Mutating a nanobody against an MmcQ/YjbR family protein

The target was an MmcQ/YjbR family DNA-binding protein from a Chloroflexota bacterium.

Target sequence: MTDRSNGHGPSDLAAAVELAVAGLDDVERREAESAVEFARAGRVFAVVEGQSASYRLTPAVARAALGTPDTTPSQRGSDWVTFRPLTLDRFALDRAIAWLESAWRKAAT

Starting nanobody, numbered sequentially rather than by an antibody scheme: QVQLQESGGGLVQAGGSLRLSCAASGNKRGFKILGWYRQAPGKEREFVAAINLDGVTLYADSVKGRFTISRDNAKNTVYLQMNSLKPEDTAVYYCASIRSGYWGQGTQVTVSS

Predicted complex (target, then binder):
């Protein structure tokens, strides 16, 4: 019913992640029925699914991220954080992009 | 340091169009993702649209289909074409360097009924 509203739908967060990915080298994008995965050298570092994005982060960055709104631990693993913003305001956009870049950087090591 | 200068605001009748421009200067790392926010009186500043260096765009739901963001990388300028304007679009529109935290001074858009 409301998936086509212009508010806070899956396409808005997915587009924010795509904005960030476009500026990064060596990203492999895999689209599945319900999710888009982003990998570097075969290591998946971010997944967009529904109205959420999950990022594989260092322990320090993950701890900091979990101290911010709309984040939860992920069942993908202890180094993963799931972000499901209620409003894609400037701060949510900044976090979505910053964590995508951080996850990509971690995937190099 | 990034400096952002908006132009193109004004008074327009509902259903009309305006085109905003934002010229960016300074540290080019701050031009990677540029966008527009707006603030109506008594409300919080809200996201409108963003565009990266490769032309990938993001729109707030309230403006999808009516507003188009574009950029000219040779001029370091971002544009917001606003069509089918509604009184609810009345606000000060701010150009922003996303991630870098720089803002323009804003340009007023007033849509009369």

Nothing was tested at the bench, so all structures and effects on binding described here are a model's predictions.

The first candidate, D54M/T57I/I98K, was a poorer predicted binder than the starting nanobody. In the starting complex, CDR2 residue D54 rested against target A22, while T57 and CDR3 residue I98 only grazed the target, at A15 and at D94 and I97 respectively. The mutant could not be placed with confidence, which left no new contacts to read and no way to apportion the loss. The starting design remained the current lead.

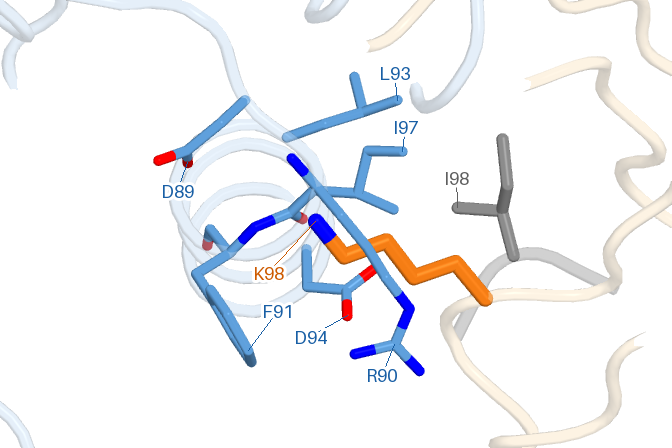
Close-up of I98K near target L93, D94 and I97, with the old side chain in gray, the new one in orange and target residues in blue. Throughout, dashed lines are the polar contacts of just the one model drawn; the text follows the consensus of the predictions, so the two can differ.

V56L left predicted binding essentially unchanged. The CDR2 valine had packed against L19 on a target helix, whereas the longer leucine only brushed L19 and E18. The extra carbon appeared to be tolerated without improving the fit, and the mutation was not kept.

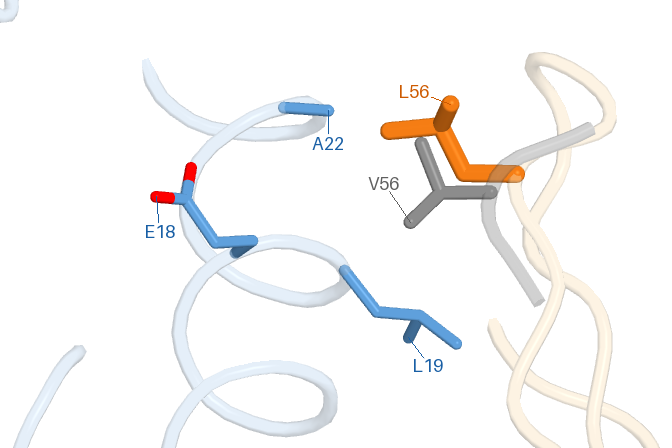
V56L beside target E18, L19 and A22.

With I51V/N52V/V56I/I98L, predicted binding was reduced and no reliable pose emerged. In the lead, CDR2 residue N52 lay against target L19 and hydrogen-bonded to its backbone, with V56 packing on the same leucine and I51 just reaching it. Valine cannot form that side-chain bond, and its branching close to the backbone might have fitted poorly, but any of the four mutations could have contributed.

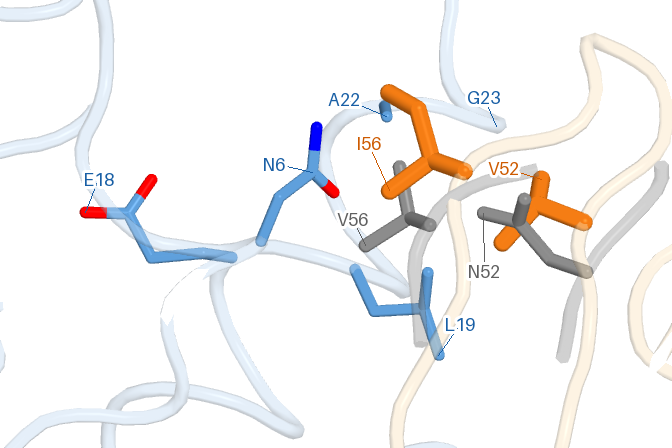
N52V and V56I with target E18, L19, A22 and G23.

R99N, made alone, was predicted to destabilize the complex. This CDR3 arginine had lain across I97 and A98 on a second target helix and formed a salt bridge with target E101. Asparagine is short, polar and neutral, so it probably replaced neither the packing nor the charge pair, although the mutant's position was too uncertain to show which mattered more.

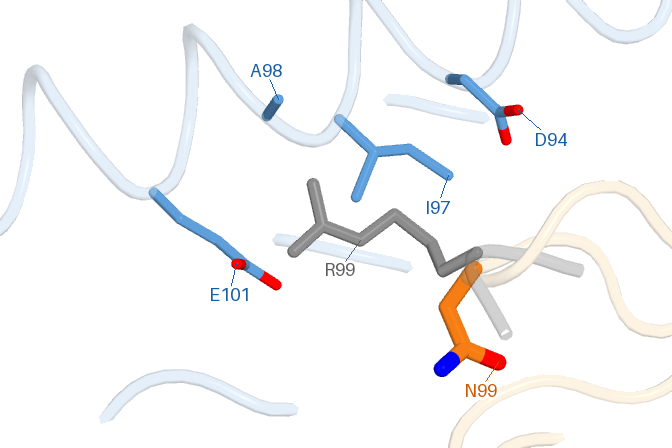
R99N facing target D94, I97, A98 and E101.

N52G/V56I/L58I/R99Y also gave a predicted loss. Besides altering both binder residues that packed on target L19 and removing the salt bridge to target E101, it reshaped L58, a CDR2 side chain that touched target D12, A16, L88 and L93. With so much of the interface changed and no dependable model of the complex, the result said little about any single position.

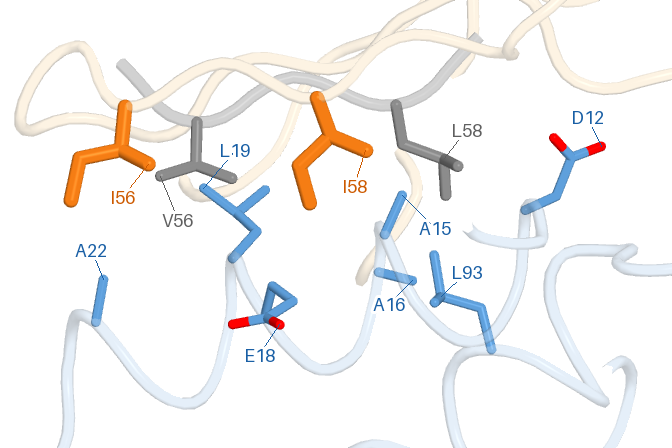
L58I and V56I among target D12, A16, L19 and L93.

The predicted effect of I51T/D54E/L58P/I98P was negative, and the binding mode could not be established. Proline restricts the backbone and lacks an amide hydrogen, so the two prolines may have distorted CDR2 and CDR3, in addition to removing the broad contact made by binder L58. The more polar residue at position 51 and the longer acid near target A22 could not be assessed separately.

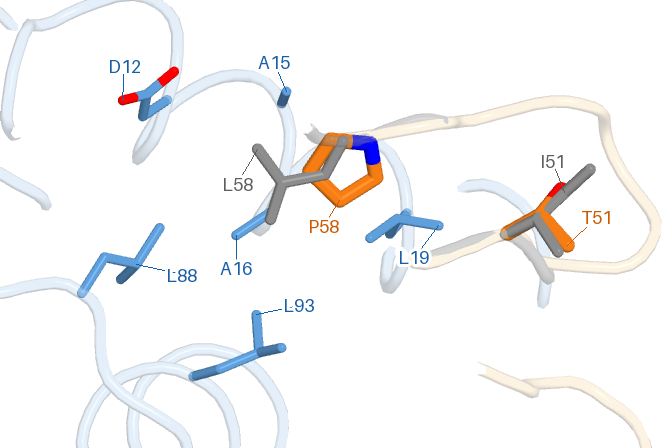
L58P and I51T near target A15, A16, L19, L88 and L93.

The single mutation N52K reduced predicted binding. The asparagine had sat close enough to the target helix to reach the backbone of L19, whereas the lysine variant found no convincing position on the target. A long, charged side chain was plausibly hard to accommodate against this largely nonpolar stretch, and the starting design stayed in the lead.

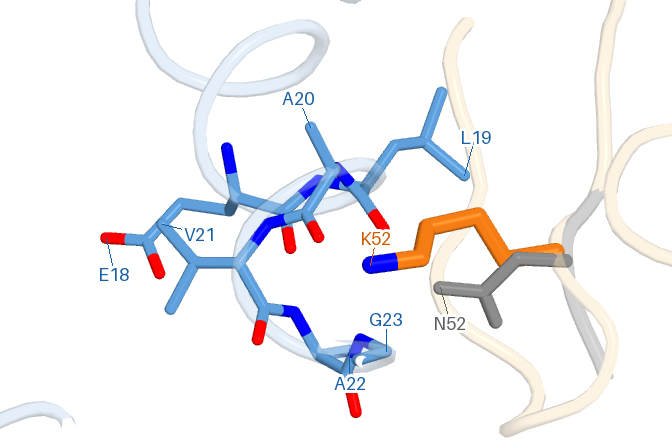
N52K alongside target L19, A20, A22 and G23.

For T57K, the predicted effect was neutral. The CDR2 threonine had barely reached target A15, and the lysine made similarly slight contact with target L19. Position 57 therefore seemed peripheral, able to take a charge at little cost or benefit, and threonine was retained.

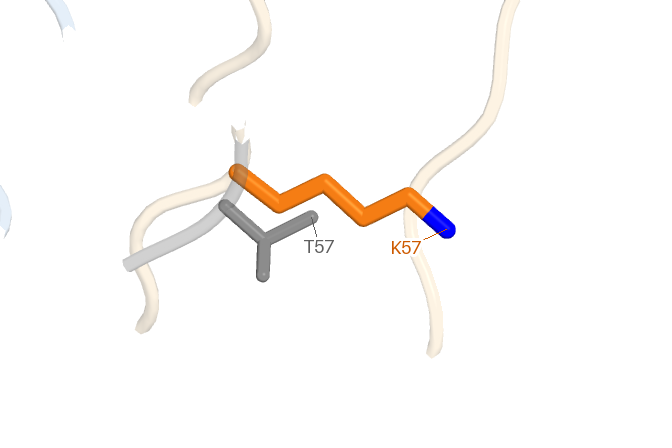
T57K, with no target residue near enough to be drawn.

V56F was neither a better nor a poorer predicted binder. The aromatic ring kept the valine's packing on target L19 and extended it to E18, while binder R99 gained a salt bridge with target D94. These additions brought no evident benefit, so the mutation was set aside. Together with V56L, this suggested that position 56 had room for larger hydrophobic side chains but did not need them.

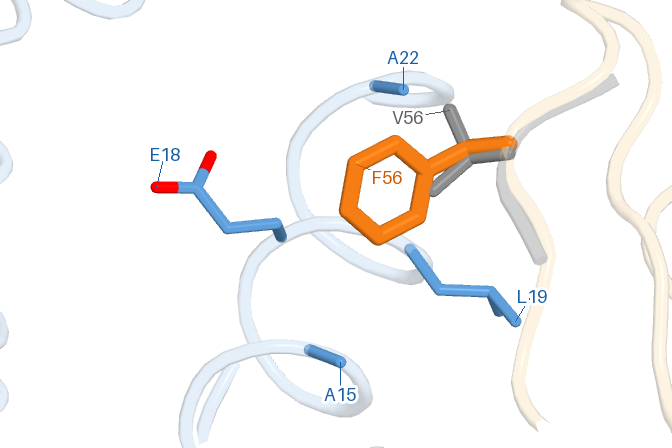
V56F next to target A15, E18, L19 and A22.

D54S/R99N/G101L produced a predicted loss, with no trustworthy pose. The serine shortened the side chain resting on target A22, and the leucine replaced a CDR3 glycine that had no consistent target contact. Because R99N had been unfavorable alone, it could have accounted for the result, leaving the other two mutations unresolved.

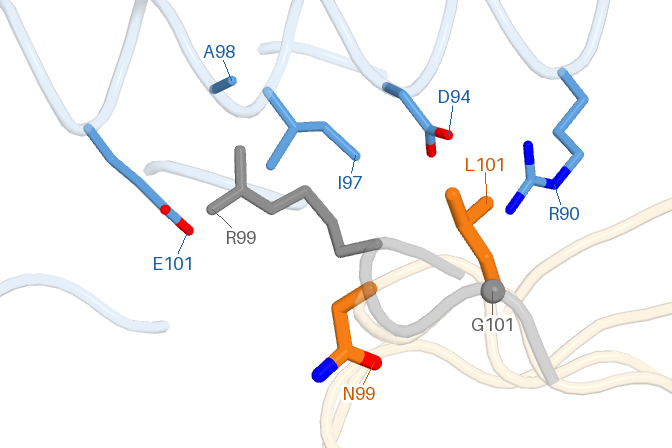
R99N and G101L with target R90, D94, I97 and E101.

L58F was predicted to destabilize the complex. The leucine had fitted between target D12 and A16 on one side and L88 and L93 on the other, but the phenylalanine variant could not be positioned reliably. Since both residues are hydrophobic, shape was the likelier cause: a rigid ring may have been too bulky here, unlike at position 56.

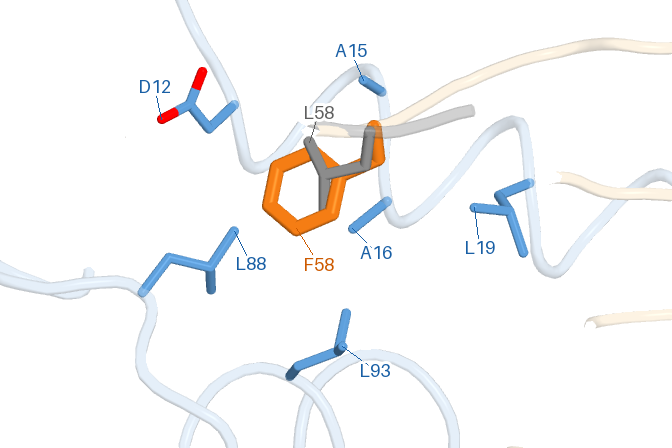
L58F surrounded by target D12, A16, L88 and L93.

The candidate I33F/I98T/R99K was a poorer predicted binder, and its placement was uncertain. CDR1 residue I33 and CDR3 residue R99 had both packed on target I97, which binder I98 also touched lightly, so all three mutations affected one patch. Lysine retained the charge that could pair with target E101, but this was not enough alongside a larger ring at position 33 and a more polar residue at 98.

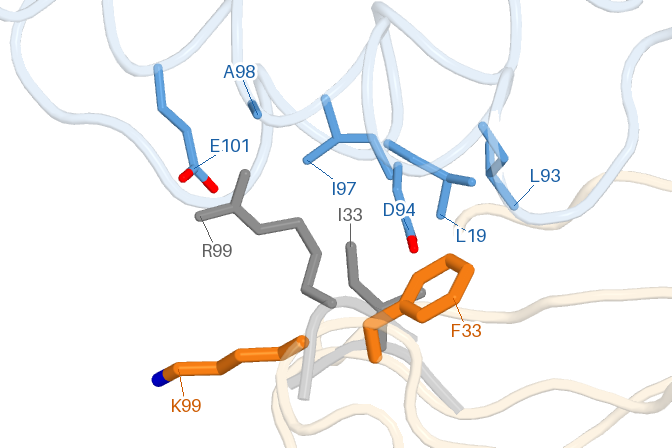
R99K and I33F near target L19, I97, A98 and E101.

For N52L/D54Y/R99M, predicted binding was reduced. Leucine and tyrosine added bulk where CDR2 met target L19 and A22, and methionine removed the charge opposite target E101. Crowding against the helix would be consistent with N52K, but without a credible pose this remained conjecture. The current lead was still the starting design.

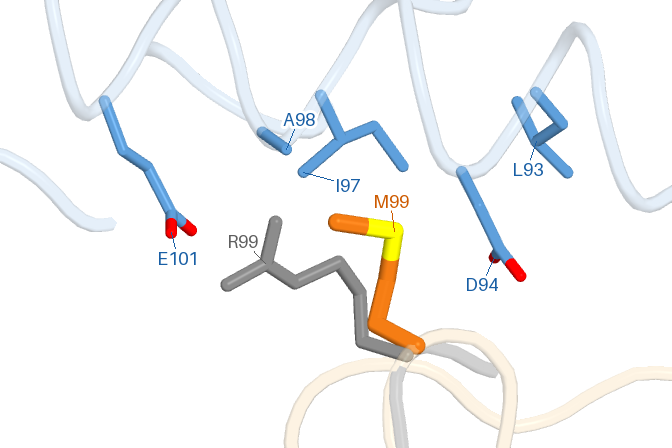
R99M opposite target D94, I97, A98 and E101.

K32R/N52A/I98L gave a large predicted gain and became the current lead. In CDR1, K32 had barely reached target G23. The arginine instead hydrogen-bonded to the backbone of target A20 and A22, packed on G23 and L24, and formed a salt bridge with E101. Its guanidinium group can donate several hydrogen bonds at once, which suits the exposed carbonyls where a helix gives way to a loop. Binder A52 gave up the asparagine's hydrogen bond and only lightly touched target L19 and A22, while L98 remained marginal.

The surrounding contacts also changed. Framework residues R45 and F47 gained contacts with target R90 and P10, and binder V56 reached target A22. Binder L58 lost its contact with target L88, and target D12 lost both a salt bridge with binder K64 and the unfavorable proximity of binder D61. The arginine offered the most visible explanation for the gain, but no mutation was isolated. The hydrogen bond from position 52 was evidently dispensable in this setting.

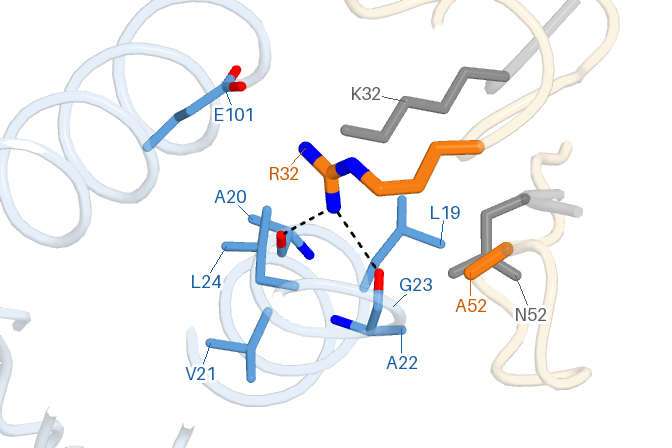
K32R and N52A with target L19, A20, A22, G23, L24 and E101.

Introducing L53I into this lead caused a large predicted loss. Neither side chain at this CDR2 position made steady contact with the target, yet the nanobody shifted. Binder R32 lost its hydrogen bonds to target A20 and A22 and its packing on L24. It gained a bond to the backbone of target G23, and binder L98 and W103 packed on target I97 and R90, apparently without compensating. The branched isoleucine may have acted indirectly through loop shape, and it was not carried forward.

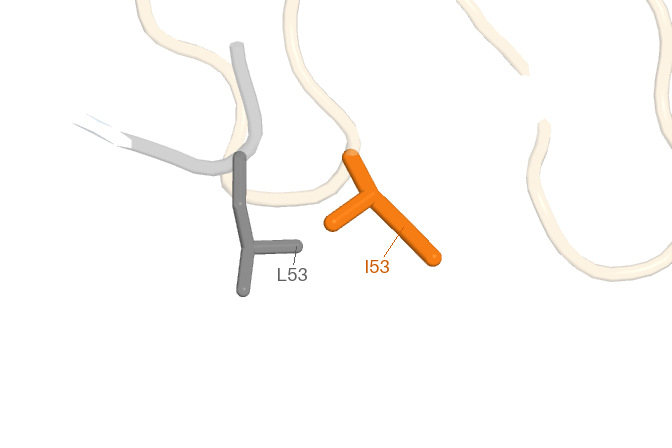
L53I, with no target residue within drawing range.

With I33L/D54N/R99F/S100G, predicted binding was improved, and all four mutations entered the current lead. Binder R99 had paired with target E101 but had also lain near the like-charged target R105. Phenylalanine removed both interactions and spread across target A20, G23, L24, I97 and E101. Binder L33 touched both target L19 and I97, where isoleucine had by then packed only on L19. Binder N54 eased away from target A22, and G100, like the serine before it, made no steady contact.

Binder R32 meanwhile traded its contacts with target A20, A22 and L24 for a salt bridge with target D25. Framework Y37 gained a hydrogen bond to target D94, and binder A52 settled against target A22. Nonpolar packing across the two helices plausibly drove the gain, although the mutations were not separated. Set beside R99N, the result suggested that position 99 needed a side chain large enough to cover this surface more than it needed a charge.

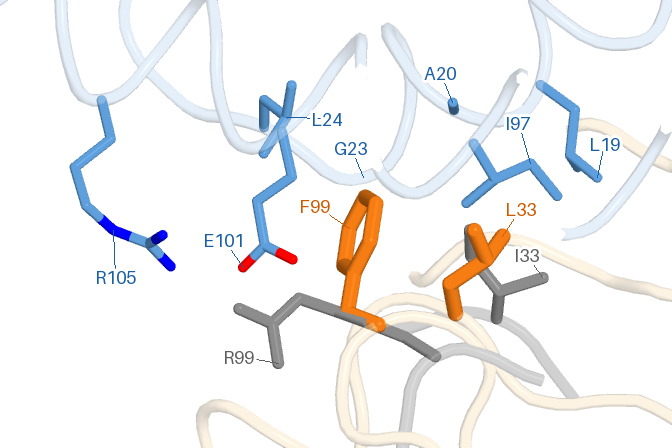
R99F and I33L against target L19, A20, G23, L24, I97 and E101.

L53I was then made in the updated lead, where its predicted effect was positive, and it was kept. The isoleucine just reached target A22, which the leucine had not steadily contacted, and binder A50 gained packing on target L19. These small changes only partly explained the reversal. The earlier loss had coincided with disruption of the R32 bonds to target A20 and A22, which this lead no longer used, so the effect of the mutation seemed to depend on its surroundings.

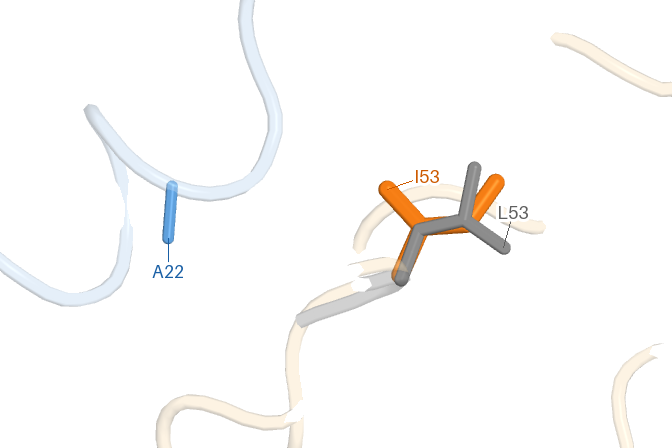
L53I beside target A22.

This candidate was the best overall. It carried K32R/I33L/N52A/L53I/D54N/I98L/R99F/S100G, had a confidently modelled interface and was a far better predicted binder than the starting nanobody.

Final sequence: QVQLQESGGGLVQAGGSLRLSCAASGNKRGFRLLGWYRQAPGKEREFVAAIAINGVTLYADSVKGRFTISRDNAKNTVYLQMNSLKPEDTAVYYCASLFGGYWGQGTQVTVSS

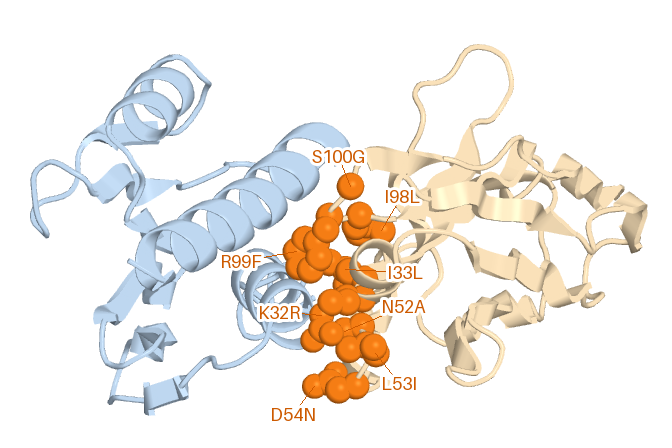
The final complex, with the target in pale blue, the nanobody in pale orange and the side chains that differ from the start as orange spheres.

Overall, the predictions favored a binder that covered the nonpolar surface of two target helices. Target L19 was central, contacted by binder L33, A50, V56 and L58, while L33 and F99 reached across to target I97 and framework F47 covered target L93. The preferred combination had a large aromatic residue at position 99, leucine at 33 and 58, and a small alanine at 52 against target A22, with valine sufficient at 56. Polar contacts bordered this core: binder R32 engaged target D25 and the backbone of G23, binder R29 paired with target E101 despite lying near R105, and framework Y37 hydrogen-bonded to target D94 while packing, with R45, on target R90.

The clearest substitutions to avoid, each predicted to be unfavorable alone in the starting design, were lysine at 52, phenylalanine at 58 and asparagine at 99. Extra bulk at 56 or a positive charge at 57 brought no predicted benefit. Isoleucine at 53 was favored only once the mutations at 33, 54, 99 and 100 were present, so even a conservative change at the edge of this interface had to be judged in the design that would carry it.